# Tuning a minibinder against an SDR family oxidoreductase

The starting design is a helical minibinder of 94 residues, set against an SDR family oxidoreductase from Alphaproteobacteria. It rests on the target mainly through its N-terminal loop and first two helices.

Target sequence: MTGAGSELTSLSDNRQKTGGGEMQGLLNGYRAVVVGGGRGIGHTVAQRLSEHGAKGLMCDLPDVIDHASQLSAFEKAEIDVSSEESIAAAFDRAKREFGTLDIVVANAGIVPPWRRTEDVDLDEWDRVFSINVRGVVATLKYAVPLMKMRGGTIVVTASINGITGAPLQSAYTSSKHAVLGLVRCAALELGQHDIRVNAVGPGPVLTDALRERIRFRSTEGGPTEEEAEKLLAGQTPLGRIATEDDVADGVLFLASKLSAAITGHLLPIDAGYGIN

Starting binder: GRSRREEFEDAGGELAALNSLSDMMSRNAARALRAGDFDRARELVDFLRWLFADDDDAELYDEFIDQLDIYVARPSPEARARYEELMERIEAAS

A model of the two together, with the target as the first chain:
Amino acid sequence: MTGAGSELTSLSDNRQKTGGGEMQGLLNGYRAVVVGGGRGIGHTVAQRLSEHGAKGLMCDLPDVIDHASQLSAFEKAEIDVSSEESIAAAFDRAKREFGTLDIVVANAGIVPPWRRTEDVDLDEWDRVFSINVRGVVATLKYAVPLMKMRGGTIVVTASINGITGAPLQSAYTSSKHAVLGLVRCAALELGQHDIRVNAVGPGPVLTDALRERIRFRSTEGGPTEEEAEKLLAGQTPLGRIATEDDVADGVLFLASKLSAAITGHLLPIDAGYGIN
Amino acid sequence: GRSRREEFEDAGGELAALNSLSDMMSRNAARALRAGDFDRARELVDFLRWLFADDDDAELYDEFIDQLDIYVARPSPEARARYEELMERIEAAS
């Protein structure tokens, strides 16, 4: 397996990558599983890991993964994180194809409607925890045995809401706080196996979906897309909103040797918003 | 179960992005208000009104803007108390 071709990676539609050519090949020889890798942040993560030499599986629900853009280094696989059996089957496949894993990214999650505290729907709340917490627990349960021989890194997609509160979002916020508890416990246990466990904490992310909403509102009056994006950019210390590529670069950093002394922590990727 | 697939298809993450953005804008508006930067506070709440025009909160944003404009035109303890109350409600609704 040679990773030499990644040096000449062309520009993506998400702009010039950070860390020019000397960062390519950073993950050469690494085998990865990206859970929740069929779209959005997760797919951008799979793409970024591929660009730096990793190979593996990008996993998502059947209809999501069927429509995911193809990556030559990452095979598509089905996973439903609400099903322990489905998670087990995905990691059985990874074991058959690769033997061991070096990188596991746990990105699957859901965002419920806003609810006042007194209006919380406890069935909905349970559903959020089954995906955002139990799904991550189960992912680690089946991933860790494949990582103990060689060590590796686990990166969980949390949120800045894992360390702060937000009104009307108690189910989501609580679930992201719970994930950081898991990250800390796993990091303490797995360090002896050279397995690091960390989380990324996105804040506001200027996704294609958010751009589409802004574009639509602009056609109905008010500020133009350009004016709206400029106003949003002014809201953070860095003068811009984080992108899916920024999150993927954070995951790349945590997945690589560049973060070798970092375990048990949340890396906020929010352009400085969370410290205001 | 299969119902969970629909939740993974949350509009390309649109809801999560809107929640985080609303939270950021509301906190920054409140901060601007505490610093006496009334123009910035007004601008940020007006942006929320525009982006969420068909949301239940549109009236709250309108009411805040009206009360802030009253205070800016003729400062009084009553006008200040009112826009401060409305800003707290905006933050809670974010």

The binder's loop lies by target Ile110 and Arg127, helix 1 reaches Trp114, Pro204 and Gln235, and helix 2 covers the stretch from Arg213 to Leu232. All structures and outcomes here are model predictions, untested by experiment. Each trial mutates the running best and is compared with it.

## 1. E14Q + F47V

This pair is predicted to be severely damaging. Binder Glu14, in helix 1, forms a salt bridge with target Arg213, while Phe47, in helix 2, rests on target Ala228, Leu231 and Leu232. The variant cannot be placed reliably, so its contacts are unknown. Losing the charge, the ring or both could be responsible.

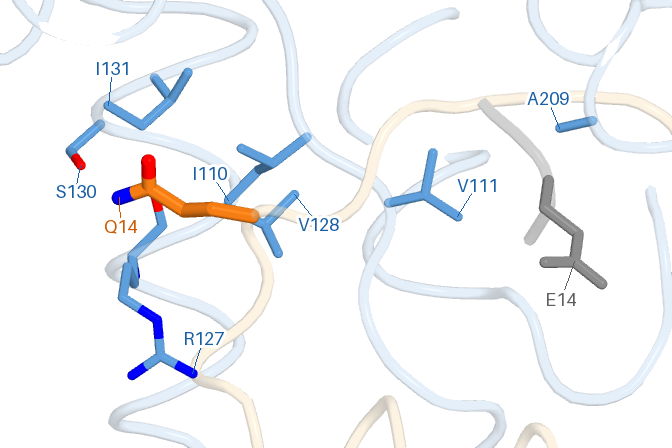
E14Q overlaid on the earlier pose near target Val111, Arg127 and Ala209, with the old side chain gray, the new one orange and target residues blue. Dashes in these pictures mark polar contacts in a single prediction; a bond that most other predictions lack is treated as absent in the text.

## 2. L18K + R27Q

With these helix 1 mutations, predicted affinity rises. Binder Leu18 lies against target Arg213, whereas lysine only grazes Leu210. Binder Arg27 hydrogen-bonds to the target's Gly165 backbone, and the neutral glutamine sits against Ala166 instead. The contacts don't clearly explain the gain, but both mutations enter the running best.

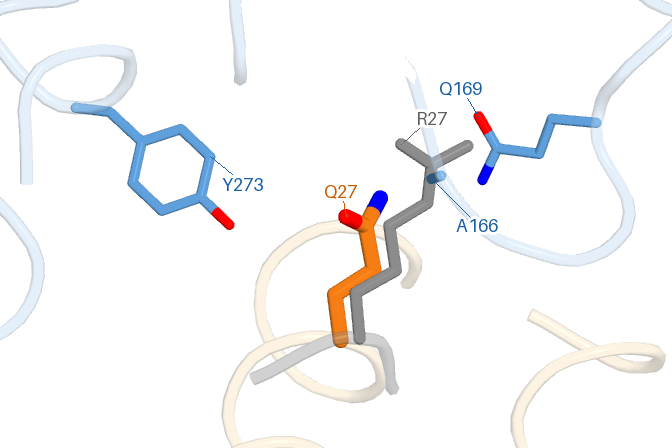
R27Q near target Ala166, Gln169 and Tyr273, with the old binder overlaid on the new pose.

## 3. E9A + A92L

The variant outperforms in silico and becomes the running best. In the binder's loop, position 9 only skims the target as either residue. In helix 4, Ala92 scarcely reaches target Trp114 and Leu168, while leucine settles against Arg115 and Leu168. Extra hydrophobic burial is a plausible cause, though neither mutation is tried alone.

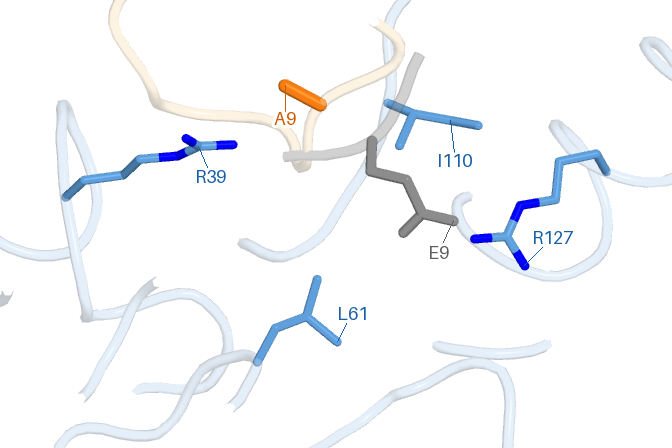
E9A beside target Arg39, Leu61, Ile110 and Arg127.

## 4. R40L

Predicted affinity falls sharply. Binder Arg40, in helix 2, just brushes target Gln235, and leucine just brushes Leu231. Elsewhere, binder Trp50 exchanges target Ile214 and Ser218 for Glu220 and Gly221, and binder Met25 loses Gln235. The arginine may help position the helices indirectly, since its own contact cannot explain so large a drop.

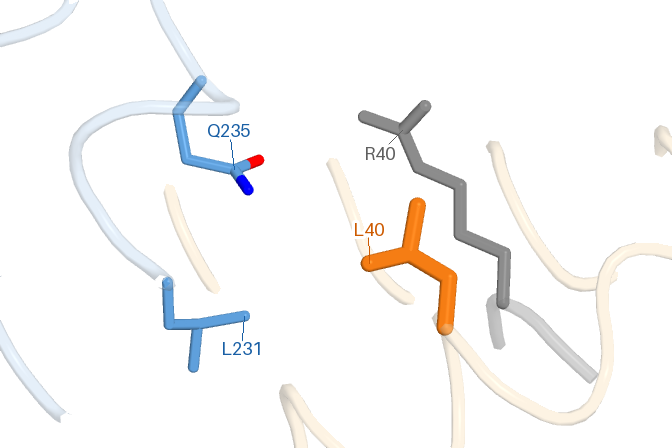
R40L with target Leu231 and Gln235.

## 5. A9W + D23T

These mutations are predicted to be tolerated, leaving the running best unchanged. Tryptophan reaches target Leu61 and Ile131, but neighboring binder Phe8 loses Pro112 and Pro113. In helix 1, binder Asp23 touches target Trp114 and hydrogen-bonds to Gln169, whereas threonine bonds to Trp114. Gains and losses may cancel.

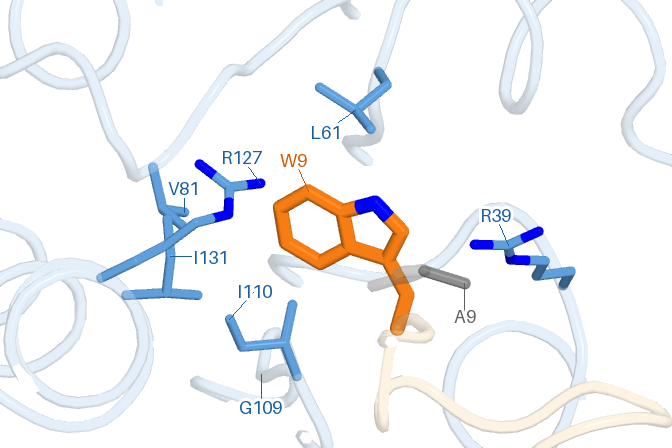
A9W among target Arg39, Leu61, Ile110 and Ile131.

## 6. L51Y + E88W

Predicted affinity holds steady, so neither mutation is kept. In helix 2, tyrosine retains Leu51's backbone hydrogen bond to target Arg213 and adds bonds to Ser218 and the Pro223 backbone, while binder Trp50 loses some packing. In helix 4, tryptophan trades Glu88's salt bridge with target Arg116 for contact with Pro167 and Leu168. The larger residues seem to displace as much as they add.

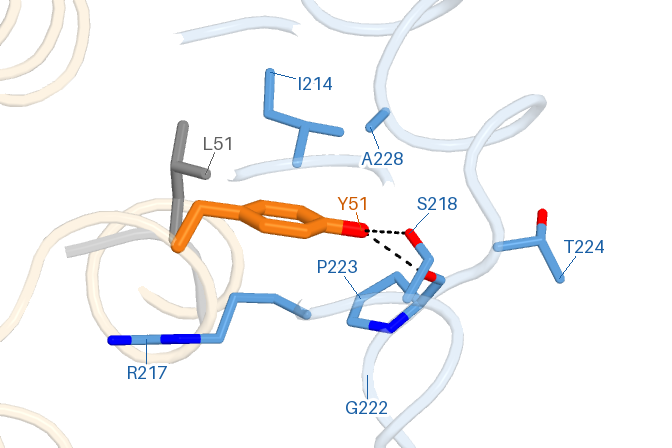
L51Y near target Ile214, Arg217, Ser218 and Pro223.

## 7. F8V + M24V

The pair underperforms in silico and is dropped. Binder Phe8 spreads its ring across target Ile110, Pro112, Pro113, Glu124 and Arg127, while valine hardly reaches Ile110. In helix 1, binder Met24 nestles among target Pro204, Gln235, Ile241 and Tyr273, and valine keeps only Pro204 and Tyr273. Both sites probably need more reach, though their shares of the loss are unclear.

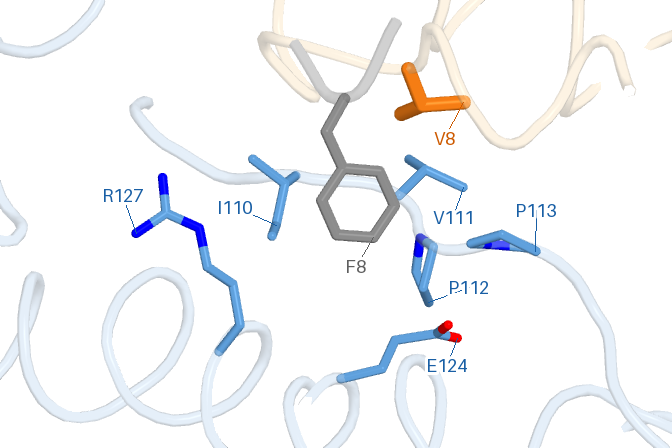
F8V against target Ile110, Pro112, Pro113, Glu124 and Arg127.

## 8. M24F

This single mutation is predicted to be damaging. Like valine, phenylalanine at binder position 24 keeps target Pro204 and Tyr273 but loses Gln235 and Ile241. Since a smaller and a larger residue miss the same partners, methionine's flexible, unbranched shape likely matters more than bulk.

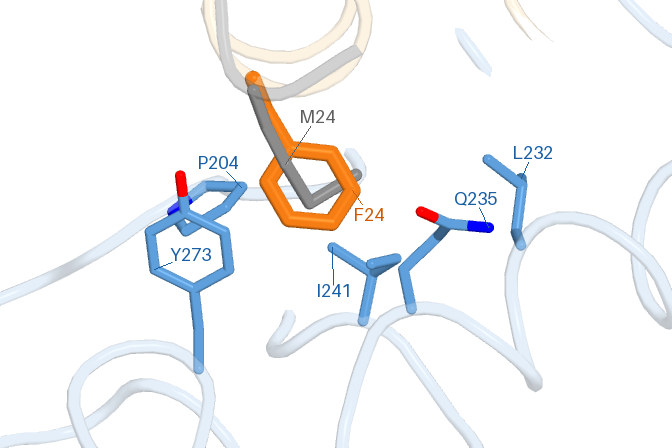
M24F among target Pro204, Gln235, Ile241 and Tyr273.

## 9. D23H + F52P

Here predicted affinity falls steeply, and the binder shifts on the target. Histidine keeps Asp23's hydrogen bond to target Gln169 but leaves Trp114. Proline gives up binder Phe52's contact with target Leu210, making a backbone hydrogen bond to Arg217 instead. Proline lacks the amide hydrogen that helices use and may distort helix 2, although histidine could also contribute.

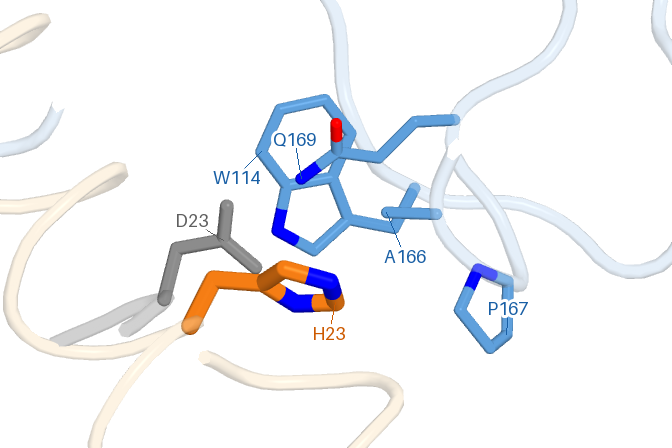
D23H beside target Trp114, Ala166, Pro167 and Gln169.

## 10. A9P + D10S

The variant performs on a par in silico and is not carried forward. Serine removes binder Asp10's negative charge from beside target Asp60, which may ease repulsion. Proline makes no lasting contact, however, and binder Phe8 loses target Pro112 and Pro113, possibly offsetting any benefit.

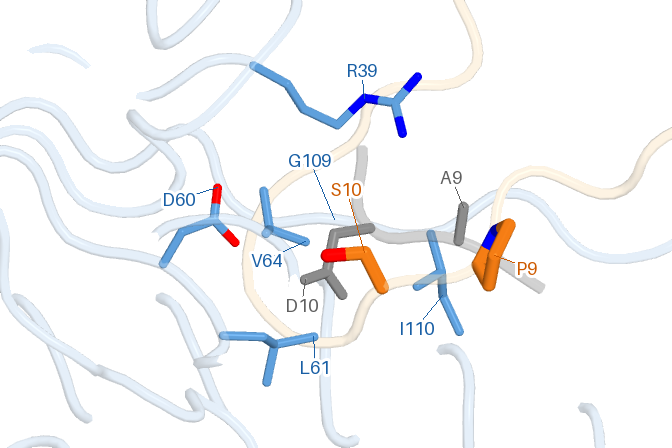
D10S and A9P near target Arg39, Asp60, Leu61 and Ile110.

## 11. S20A

This mutation is predicted to be advantageous and joins the running best. Binder Ser20, in helix 1, hydrogen-bonds to the target's Val205 backbone, while alanine merely grazes Pro204. Elsewhere, binder Ala9 gains a backbone hydrogen bond with target Val111, Glu14 bonds to Thr207, and Leu21 and Phe52 lose Leu210. Alanine favors helices and has no hydroxyl to desolvate, which may outweigh the lost bond.

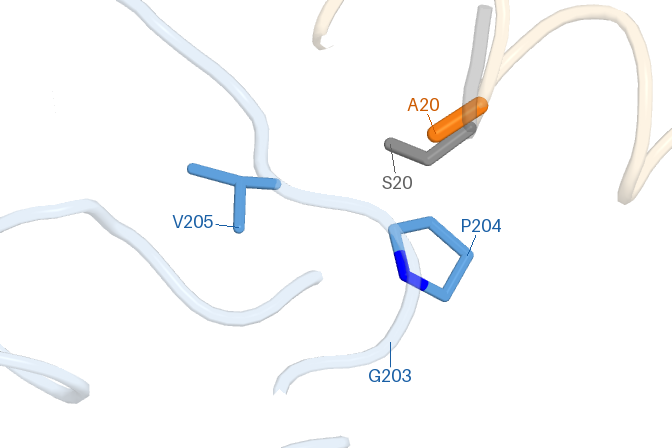
S20A next to target Gly203, Pro204 and Val205.

## 12. E7D + D57E

Both swaps together are predicted to be tolerated, and the running best stays. Binder position 7 only skims target Val111 and Pro113 with either acid, and position 57, in helix 3, has no persistent contact. Preserving charge at such peripheral sites would be expected to change little.

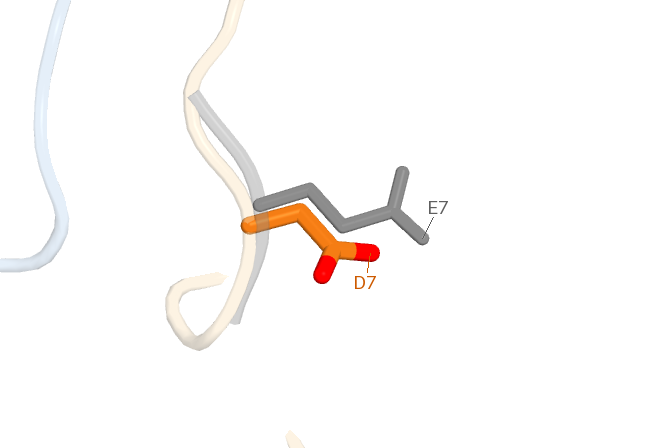
E7D, with no target residue close enough to be drawn.

## 13. A20F + R31A

Predicted affinity falls with these mutations. Phenylalanine at binder position 20 reaches target Val111, Trp114 and Tyr172, but the pose moves and binder Phe8 loses Ile110, Pro112 and Glu124. Binder position 31 has no stable contact before or after. The ring may act as a wedge, though R31A cannot be excluded.

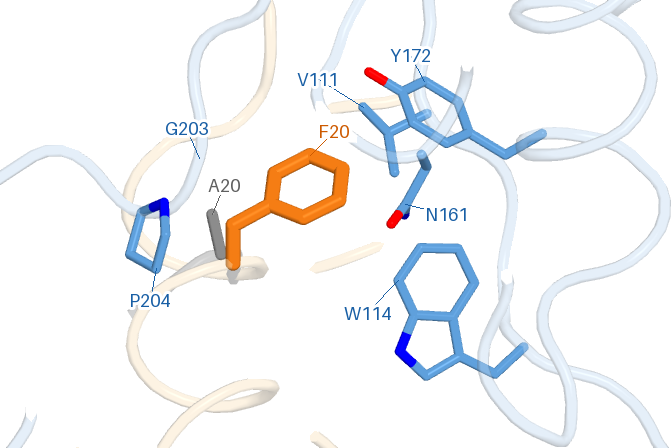
A20F among target Val111, Trp114, Tyr172 and Pro204.

## 14. E7D + K18L

Predicted affinity is essentially unchanged, so the pair is set aside. Binder position 7 stays peripheral. Leucine touches target Leu210 as Lys18 does, without putting a positive charge near Arg213, but the binder's loop loses some contact with Ile41 and Ile110. This suggests that lysine is not essential here.

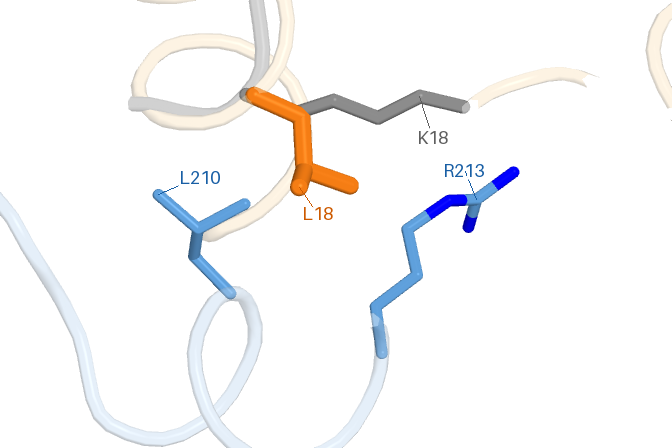
K18L with target Leu210 and Arg213.

## 15. M25F + A53P

This combination underperforms badly in silico. In helix 1, phenylalanine keeps Met25's contacts with target Leu231 and Gln235 and adds Leu232. Just past helix 2, proline presses against target Arg217, which Ala53 only brushes. The added contacts don't explain the loss; crowding or backbone strain might.

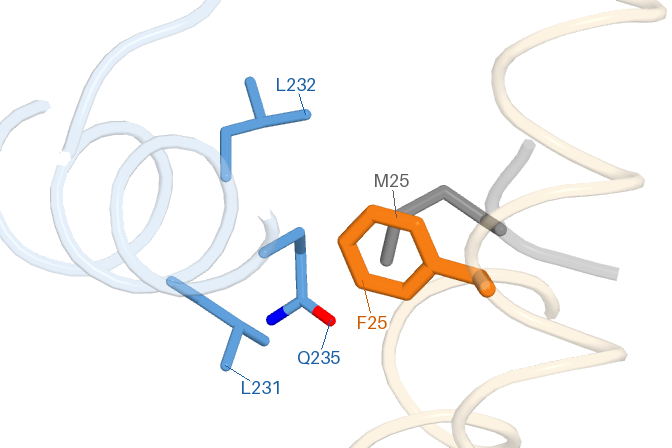
M25F against target Leu231, Leu232 and Gln235.

## What this target wants from a binder

The overall best, from trial 11, carries E9A + L18K + S20A + R27Q + A92L. It far outperforms the start in silico, with a confidently modelled interface.

Final binder: GRSRREEFADAGGELAAKNALSDMMSQNAARALRAGDFDRARELVDFLRWLFADDDDAELYDEFIDQLDIYVARPSPEARARYEELMERIELAS

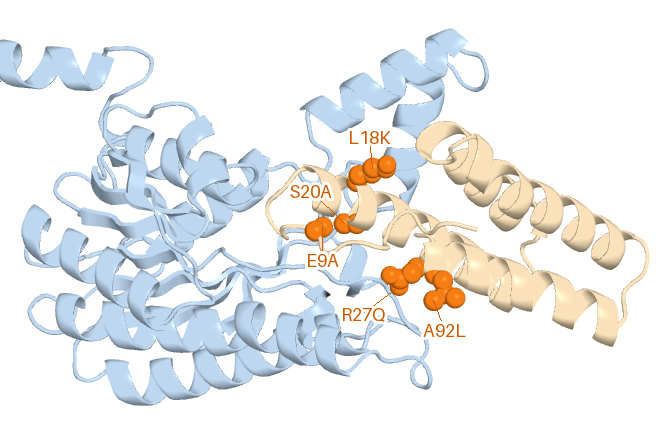
The final complex, with the target pale blue, the binder pale orange and side chains that differ from the start as orange spheres.

The predictions favor hydrophobic anchors of the right shape: an aromatic at binder position 8 over target Pro112 and Pro113, flexible Met24 between Pro204 and Ile241, and Met25 and Phe47 on Leu231. Binder Trp50 and Leu51 hold the target helix around Ile214, and Leu92 extends the interface to Leu168. Of these, only position 24 is probed alone.

Among polar contacts, the best model has binder Glu14 bonding to target Thr207, Asp23 to Trp114 and Gln169, and Glu88 pairing with Arg116. The predictions also favor a small, nonpolar residue at binder position 20 and keeping Arg40, while positions 7, 9, 18 and 57 look more forgiving.

They weigh against shrinking the aromatic anchors, putting rings at positions 20, 24 or 25, and placing proline near the end of helix 2, although most of those warnings come from paired mutations.